# Mutating a nanobody against an HPr family protein

The target is an HPr family phosphocarrier protein from Desulfonatronum.

Target sequence: MIVRKVSIQNKYGLHARPAAVLARKAQAYNCAITLRCARKSADAKSILDVLSLALGPGVQVDVAATGDDADKAVRDIYDLFENGMGEDTNRCSAWSADIARDLKQQGDARCR

Starting nanobody, numbered sequentially rather than by an antibody scheme: QVQLVESGGGLVQAGGSLRLSCAASGFTFSLNFMHWYRQAPGKEREWVAAIYEQIGLTHYADSVKGRFTISRDNAKNTVYLQMNSLKPEDTAVYYCNVFRVTRNFDEYDYWGQGTQVTVSA

A model of the two together, with the target as the first chain:
Amino acid sequence: MIVRKVSIQNKYGLHARPAAVLARKAQAYNCAITLRCARKSADAKSILDVLSLALGPGVQVDVAATGDDADKAVRDIYDLFENGMGEDTNRCSAWSADIARDLKQQGDARCR
Amino acid sequence: QVQLVESGGGLVQAGGSLRLSCAASGFTFSLNFMHWYRQAPGKEREWVAAIYEQIGLTHYADSVKGRFTISRDNAKNTVYLQMNSLKPEDTAVYYCNVFRVTRNFDEYDYWGQGTQVTVSA
């Protein structure tokens, strides 16, 4: 089992749109993927399970994966949380996870 | 085809109340997430409230918690926003939004035309 801590970057929390993005991404992996917050957990592959956690901005959550592709799944889902599921994070709406990683590797990345 | 028809906007004095309605039609068997947004002049559109019917969950932006209530009438397929203790800062065009996700994870956004709410001091 691989576990990694993430935080909710989304301005309005993990509402329906980012939850759908997360669940779609999680469907790409064979491993079991769980979000954990306090004493609650949700299947990351289920939009409704994820929404039931009612995760607000800045909340810390554990991403736990078990299975053959768990390491890749956790890395990719971590990156998804870092870019706010492709949603505006109150900074720069033109950014994506891939673009942000490229800018970091090339030096000074700016986002207001 | 999803259609959204908003009503209930208007002019009200500070401290007053309004009830917005959003009648939805054309829904198919899919996940549907209903929201209210608002946009004040010169500002970006901001989220106000959400109702997730399948899990009975409601959410509110901090700026409206305790004053606004989102609800749904399943028989009428209508979502309401009850706005109490209105402030001049609540002056905006209010939009109803439906975010749909199909079983294949296709995503669709539907927006109403907007209804003006003006709160005078």
């Amino acid at each position: 089992m691989i576990v990694r801590k993430v935080s909710i970057q989304n301005k309005y929390g993990l509402h329906a749109r980012p939850a759908a993005v997360l669940a779609r991404k999680a469907q790409a992996y064979n491993c079991a993927i769980t979000l954990r917050c306090a004493r609650k957990s949700a299947d990351a592959k289920s939009i409704l399970d994820v929404l039931s956690l009612a995760l607000g901005p800045g909340v810390q959550v554990d991403v736990a994966a078990t299975g053959d592709d768990a390491d890749k799944a956790v890395r990719d889902i971590y990156d998804l949380f870092e870019n706010g599921m492709g949603e505006d994070t109150n900074r720069c709406s033109a950014w994506s996870a891939d673009i942000a990683r490229d800018l970091k590797q090339q030096g000074d990345a700016r986002c207001r | 085809q999803v259609q959204l028809v908003e009503s209930g906007g208007g002019l009200v004095q500070a401290g007053g109340s309004l009830r917005l309605s959003c009648a939805a039609s054309g829904f198919t068997f899919s996940l549907n997430f209903m929201h209210w947004y608002r946009q004040a002049p010169g500002k970006e559109r901001e989220w106000v409230a959400a109702i997730y019917e399948q899990i009975g969950l409601t959410h509110y932006a901090d700026s409206v918690k305790g004053r606004f209530t989102i609800s749904r009438d399943n028989a009428k397929n209508t979502v309401y926003l009850q706005m109490n203790s209105l402030k001049p800062e609540d002056t905006a065009v209010y939009y109803c939004n439906v975010f749909r996700v199909t079983r294949n994870f296709d995503e669709y956004d539907y927006w109403g035309q907007g209804t003006q709410v003006t709160v005078s001091a």

All structures and effects on binding described here are computed predictions, not measurements.

## Step 1: Y52Q/E107P

In the starting design, the first parent, binder Y52 in CDR2 lies against target A16 and L51 and hydrogen-bonds to the A16 backbone. E107 in CDR3 grazes target A20 and V21. The variant ranks far worse, with no reliable binding pose. Losing the aromatic ring may be responsible, though proline could also distort CDR3.

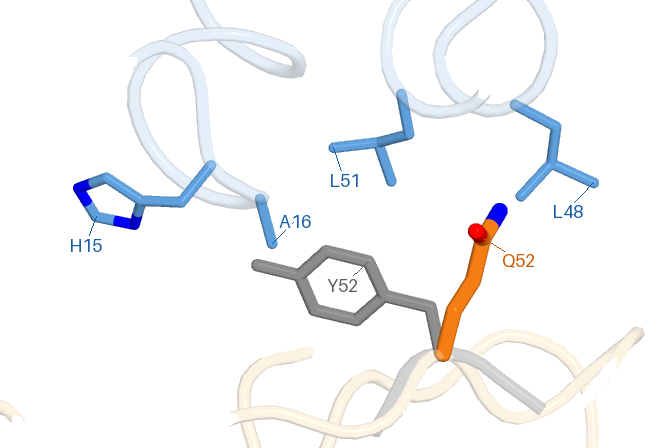
Y52Q overlaid on the parent's pose near target A16 and L51, with the old side chain gray, the new one orange and target residues blue. In every panel, a dashed line is a polar contact in that particular model; a bond that most other predictions lack is treated as absent in the text.

## Step 2: Y52W/N97V

Binder Y52 now changes along with N97, which hydrogen-bonds to target R17. The pair is expected to hurt greatly, and the binder's placement becomes uncertain. Tryptophan is aromatic but lacks the hydroxyl, and valine's side chain cannot hydrogen-bond, so lost polar contacts are a plausible cause.

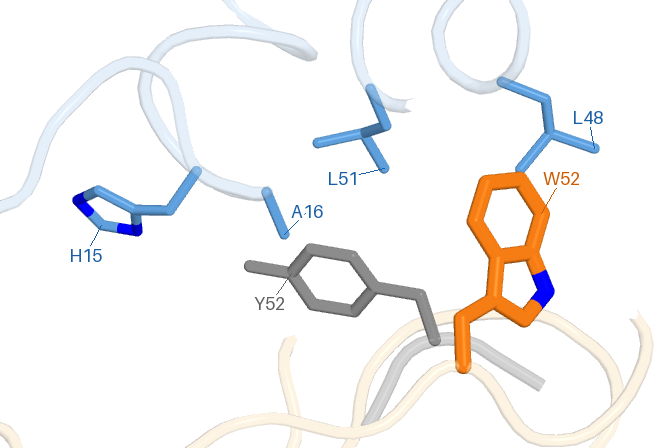
Y52W on the parent's pose, beside target H15, A16, L48 and L51.

## Step 3: F105Q/D109Y

Binder F105 rests against target A23, R24, Q27 and I47, with a backbone hydrogen bond to R24. D109 forms a salt bridge with target R17. This variant underperforms badly in silico and has no dependable pose, probably because it gives up both a broad nonpolar surface and a complementary charge.

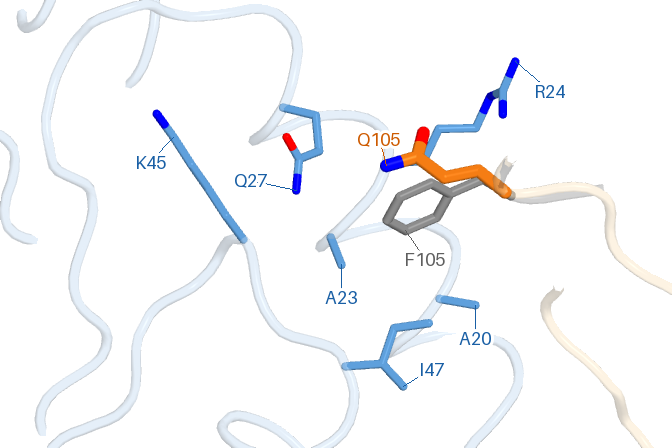
F105Q on the parent's pose, among target A23, R24, Q27 and I47.

## Step 4: I55G/F105L

Binder I55, which touches target L48 and L51, is mutated together with F105. The ranking is far worse, and no trustworthy complex emerges. Glycine removes a side chain and leucine replaces a flat ring, which may loosen hydrophobic packing in both CDR2 and CDR3.

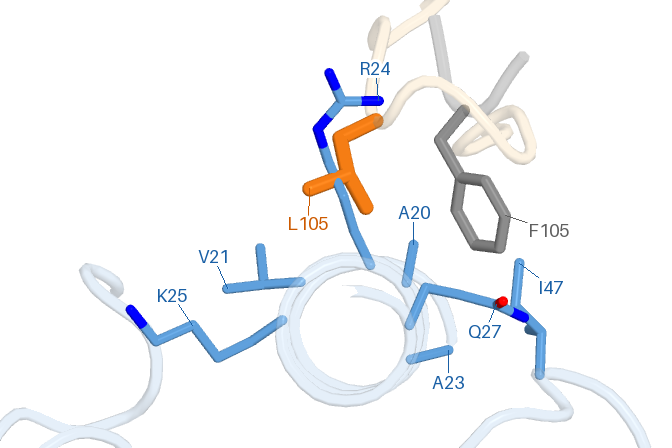
F105L on the parent's pose, near target A23, R24, Q27 and I47.

## Step 5: F33Y/F105Y

Binder F33 in CDR1 sits among target A16, I47, L48 and L51. Both it and F105 gain a hydroxyl. The change is expected to hurt severely and leaves the pose unresolved. Burying a hydroxyl without a partner is costly, which could matter in the nonpolar surroundings of F33.

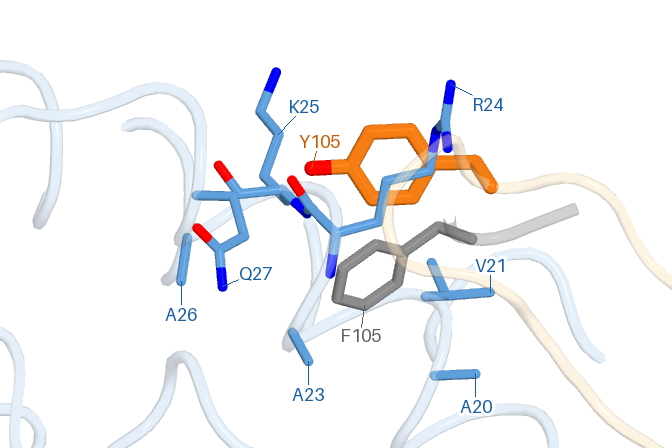
F105Y on the parent's pose, beside target A23, R24 and Q27.

## Step 6: Y52S/N97G

Binder Y52 and N97, the hydrogen-bond partners of target A16 and R17, both shrink. The design ranks far worse and cannot be placed reliably. Larger and smaller replacements for Y52 have now fared alike, suggesting a specific fit, although each came with another mutation.

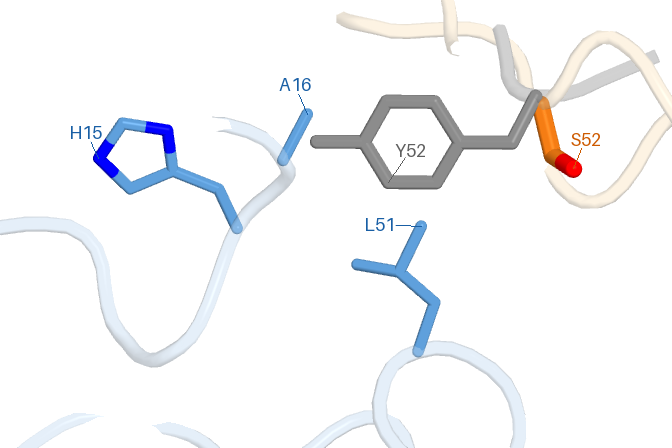
Y52S on the parent's pose, near target H15, A16 and L51.

## Step 7: F105L/D109N

Leucine replaces the binder ring lying against target R24, and a neutral amide replaces the carboxylate paired with target R17. The variant underperforms in silico, with an uncertain pose. The loss is smaller than in step 3, perhaps because these substitutions retain hydrophobicity at 105 and shape at 109.

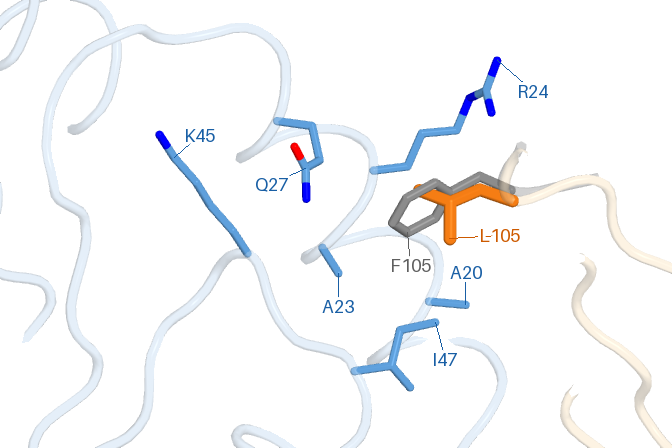
F105L on the parent's pose, with target A20, A23, R24, Q27 and I47.

## Step 8: F99Y/F105A

Binder F99, which contacts target A16, R17 and A20, gains a hydroxyl while F105 loses its ring. The result ranks worse and lacks a credible pose. Disturbed packing is likely, but the contacts do not explain why this pair costs less than the more conservative one in step 5.

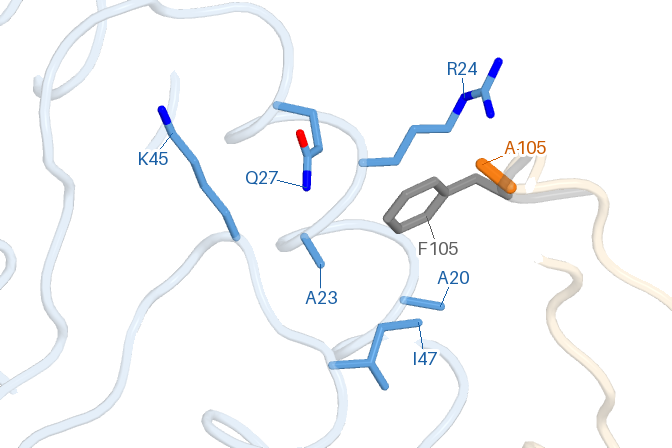
F105A on the parent's pose, facing target A23, R24, Q27 and I47.

## Step 9: S30G/N104G

Binder S30 has no persistent target contact, while N104 makes a backbone hydrogen bond to target R24. The ranking is essentially unchanged, and the parent stays. Neither glycine engages the target steadily, so that hydrogen bond appears dispensable.

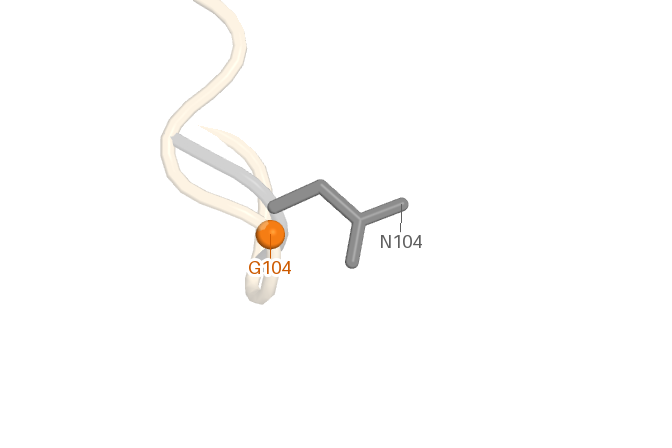
N104G, with no target residue near enough to draw.

## Step 10: L57I/F99Q

Binder L57 brushes target L51 and A54, and F99 covers target A16, R17 and A20. These mutations are expected to hurt substantially, and the predicted pose is unreliable. Flexible, polar glutamine is probably a poor substitute for the ring, though isoleucine's different branching may contribute.

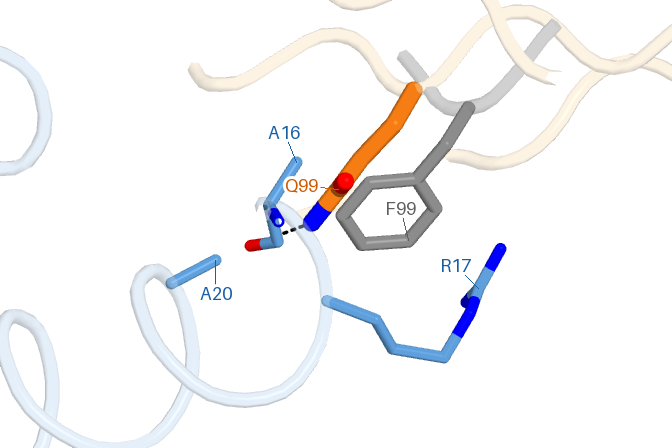
F99Q beside target A16, R17 and A20.

## Step 11: F33L/F105L

Binder F33 and F105, which both touch target I47, become leucines. The design underperforms by a wide margin in silico, without a convincing pose. Hydrophobicity alone therefore seems insufficient at one or both positions.

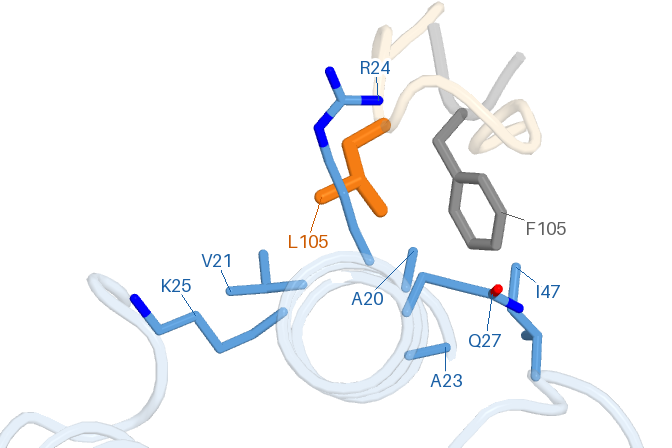
F105L on the parent's pose, next to target A23, R24, Q27 and I47.

## Step 12: F29S/L57M

Binder F29 makes no lasting target contact, and L57 only skims target L51 and A54. The variant ranks better and becomes the parent. S29 also makes no steady contact, but M57 settles against target S52 and A54. Methionine's longer, unbranched chain may reach surface that leucine cannot, although an indirect effect of F29S on CDR1 remains possible.

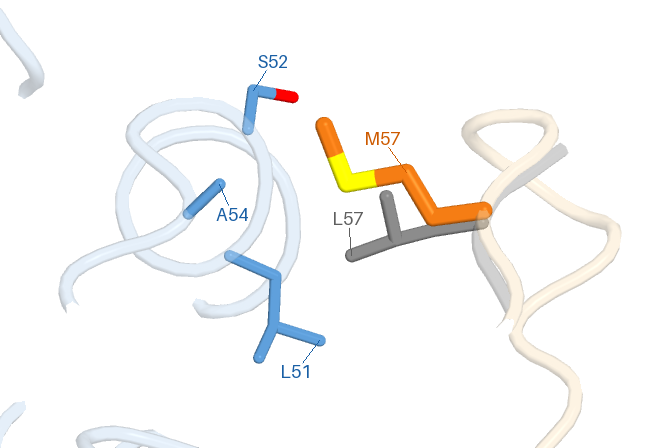
L57M near target L51, S52 and A54, with the old binder overlaid on the new pose.

## Step 13: S30D/R100K

Neither S30 nor R100 of the binder touches the target consistently. The variant outperforms the parent in silico, and both mutations are carried forward. D30 and K100 make no steady contacts either, so contacts do not explain the gain. Altered charge or loop conformation might.

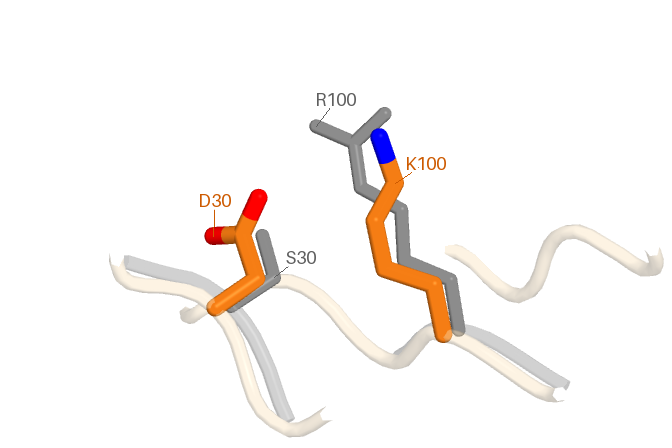
S30D and R100K, with no target residue within drawing range.

## Step 14: F99L/F105Q

Binder F99 lies over target A16, R17 and A20, and F105 over target A23, R24, Q27 and I47. With both replaced, the design ranks far worse. L99 loses A20, while Q105 keeps R24, Q27 and the backbone hydrogen bond but loses A23 and I47.

Elsewhere, binder E107 gains contact with target A20, but L31 leaves target I47, and Y37 and N97 lose their hydrogen bonds to target R17. The rings may thus help seat the whole binder, in addition to covering nonpolar surface.

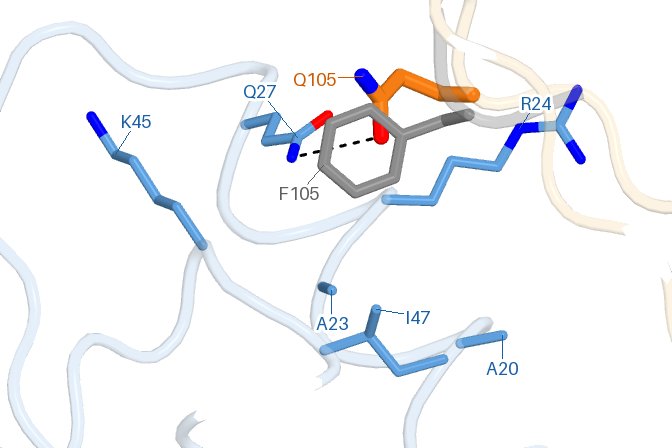
F105Q among target A23, R24, Q27 and I47.

## Step 15: F33I/F105L

The binder rings at 33 and 105, both neighbours of target I47, give way to branched aliphatic chains. This is expected to hurt heavily, and no reliable pose remains. As in step 11, smaller hydrophobic residues seem unable to reproduce the aromatic fit.

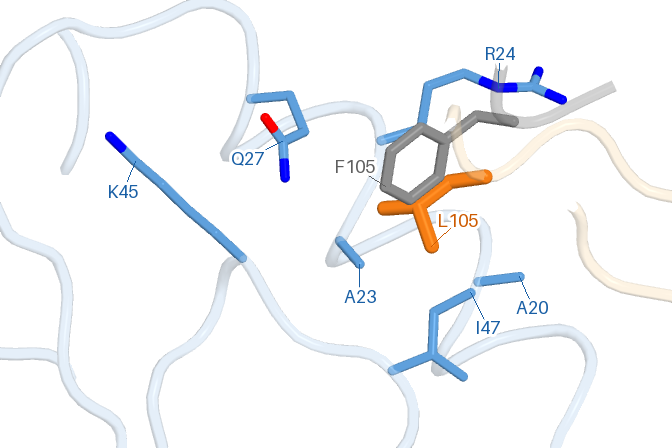
F105L on the parent's pose, alongside target A23, R24, Q27 and I47.

## Step 16: D106S/E107D

Binder D106 lightly touches target R24, and E107 grazes target A20, V21 and R24. The variant ranks about level with the parent, which is retained. S106 has no steady contact, while D107 forms a salt bridge with R24. The cost of desolvating the charges, or of removing D106, may offset the new pairing.

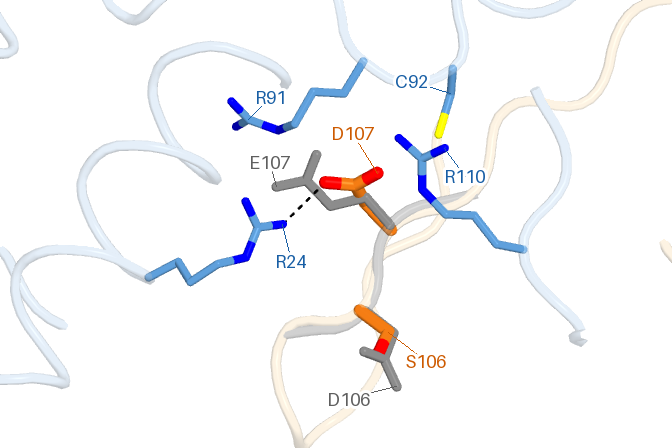
E107D and D106S with target R24, R91, C92 and R110, the old binder overlaid on the new pose.

## Step 17: Y52S/E107N

Binder Y52 contacts target A16 and L51, while E107 sits at the edge of the interface. The pair underperforms sharply in silico. The binder's new serine loses A16 and scarcely reaches L51, and N107 makes no steady contact. Binder Y37 also loses its hydrogen bond to target R17, and M57 leaves target S52, suggesting that the tyrosine helps position the surrounding interface.

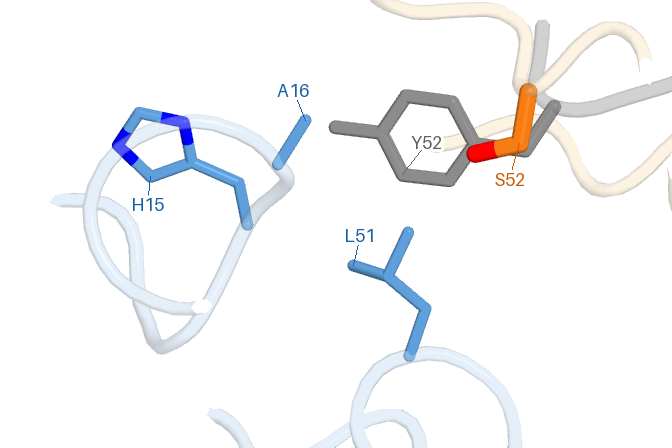
Y52S beside target H15, A16 and L51.

## The final design and what the target favors

The best design comes from step 13 and carries F29S/S30D/L57M/R100K. It ranks far better than the start, and its interface is predicted with moderate confidence.

Final sequence: QVQLVESGGGLVQAGGSLRLSCAASGFTSDLNFMHWYRQAPGKEREWVAAIYEQIGMTHYADSVKGRFTISRDNAKNTVYLQMNSLKPEDTAVYYCNVFKVTRNFDEYDYWGQGTQVTVSA

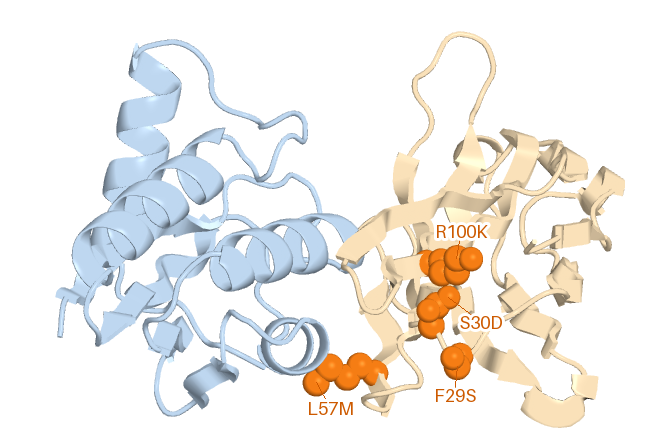
The final complex, with the target pale blue, the binder pale orange and side chains that differ from the start as orange spheres.

The predictions favor an aromatic core: phenylalanine at binder positions 33, 99 and 105, against the target helices bearing A16 to Q27 and I47 to L51, and tyrosine at 52 to hydrogen-bond with the target A16 backbone. Binder L31, Q54, I55 and V101 add packing around target I47, L48 and L51. Target R17 is best met by hydrogen-bond partners and a negative charge, here binder Y37, N97 and D109.

Room for predicted improvement lies at the periphery. In the final model, binder M57 meets target S52 and H59 meets target A54, while S29, D30 and K100 make no steady contact. Because mutations came in pairs, each individual preference is an inference. On that basis, the predictions argue against shrinking, enlarging or adding polarity to the core rings, removing the partners of target R17, or assuming that an extra salt bridge at the rim will help.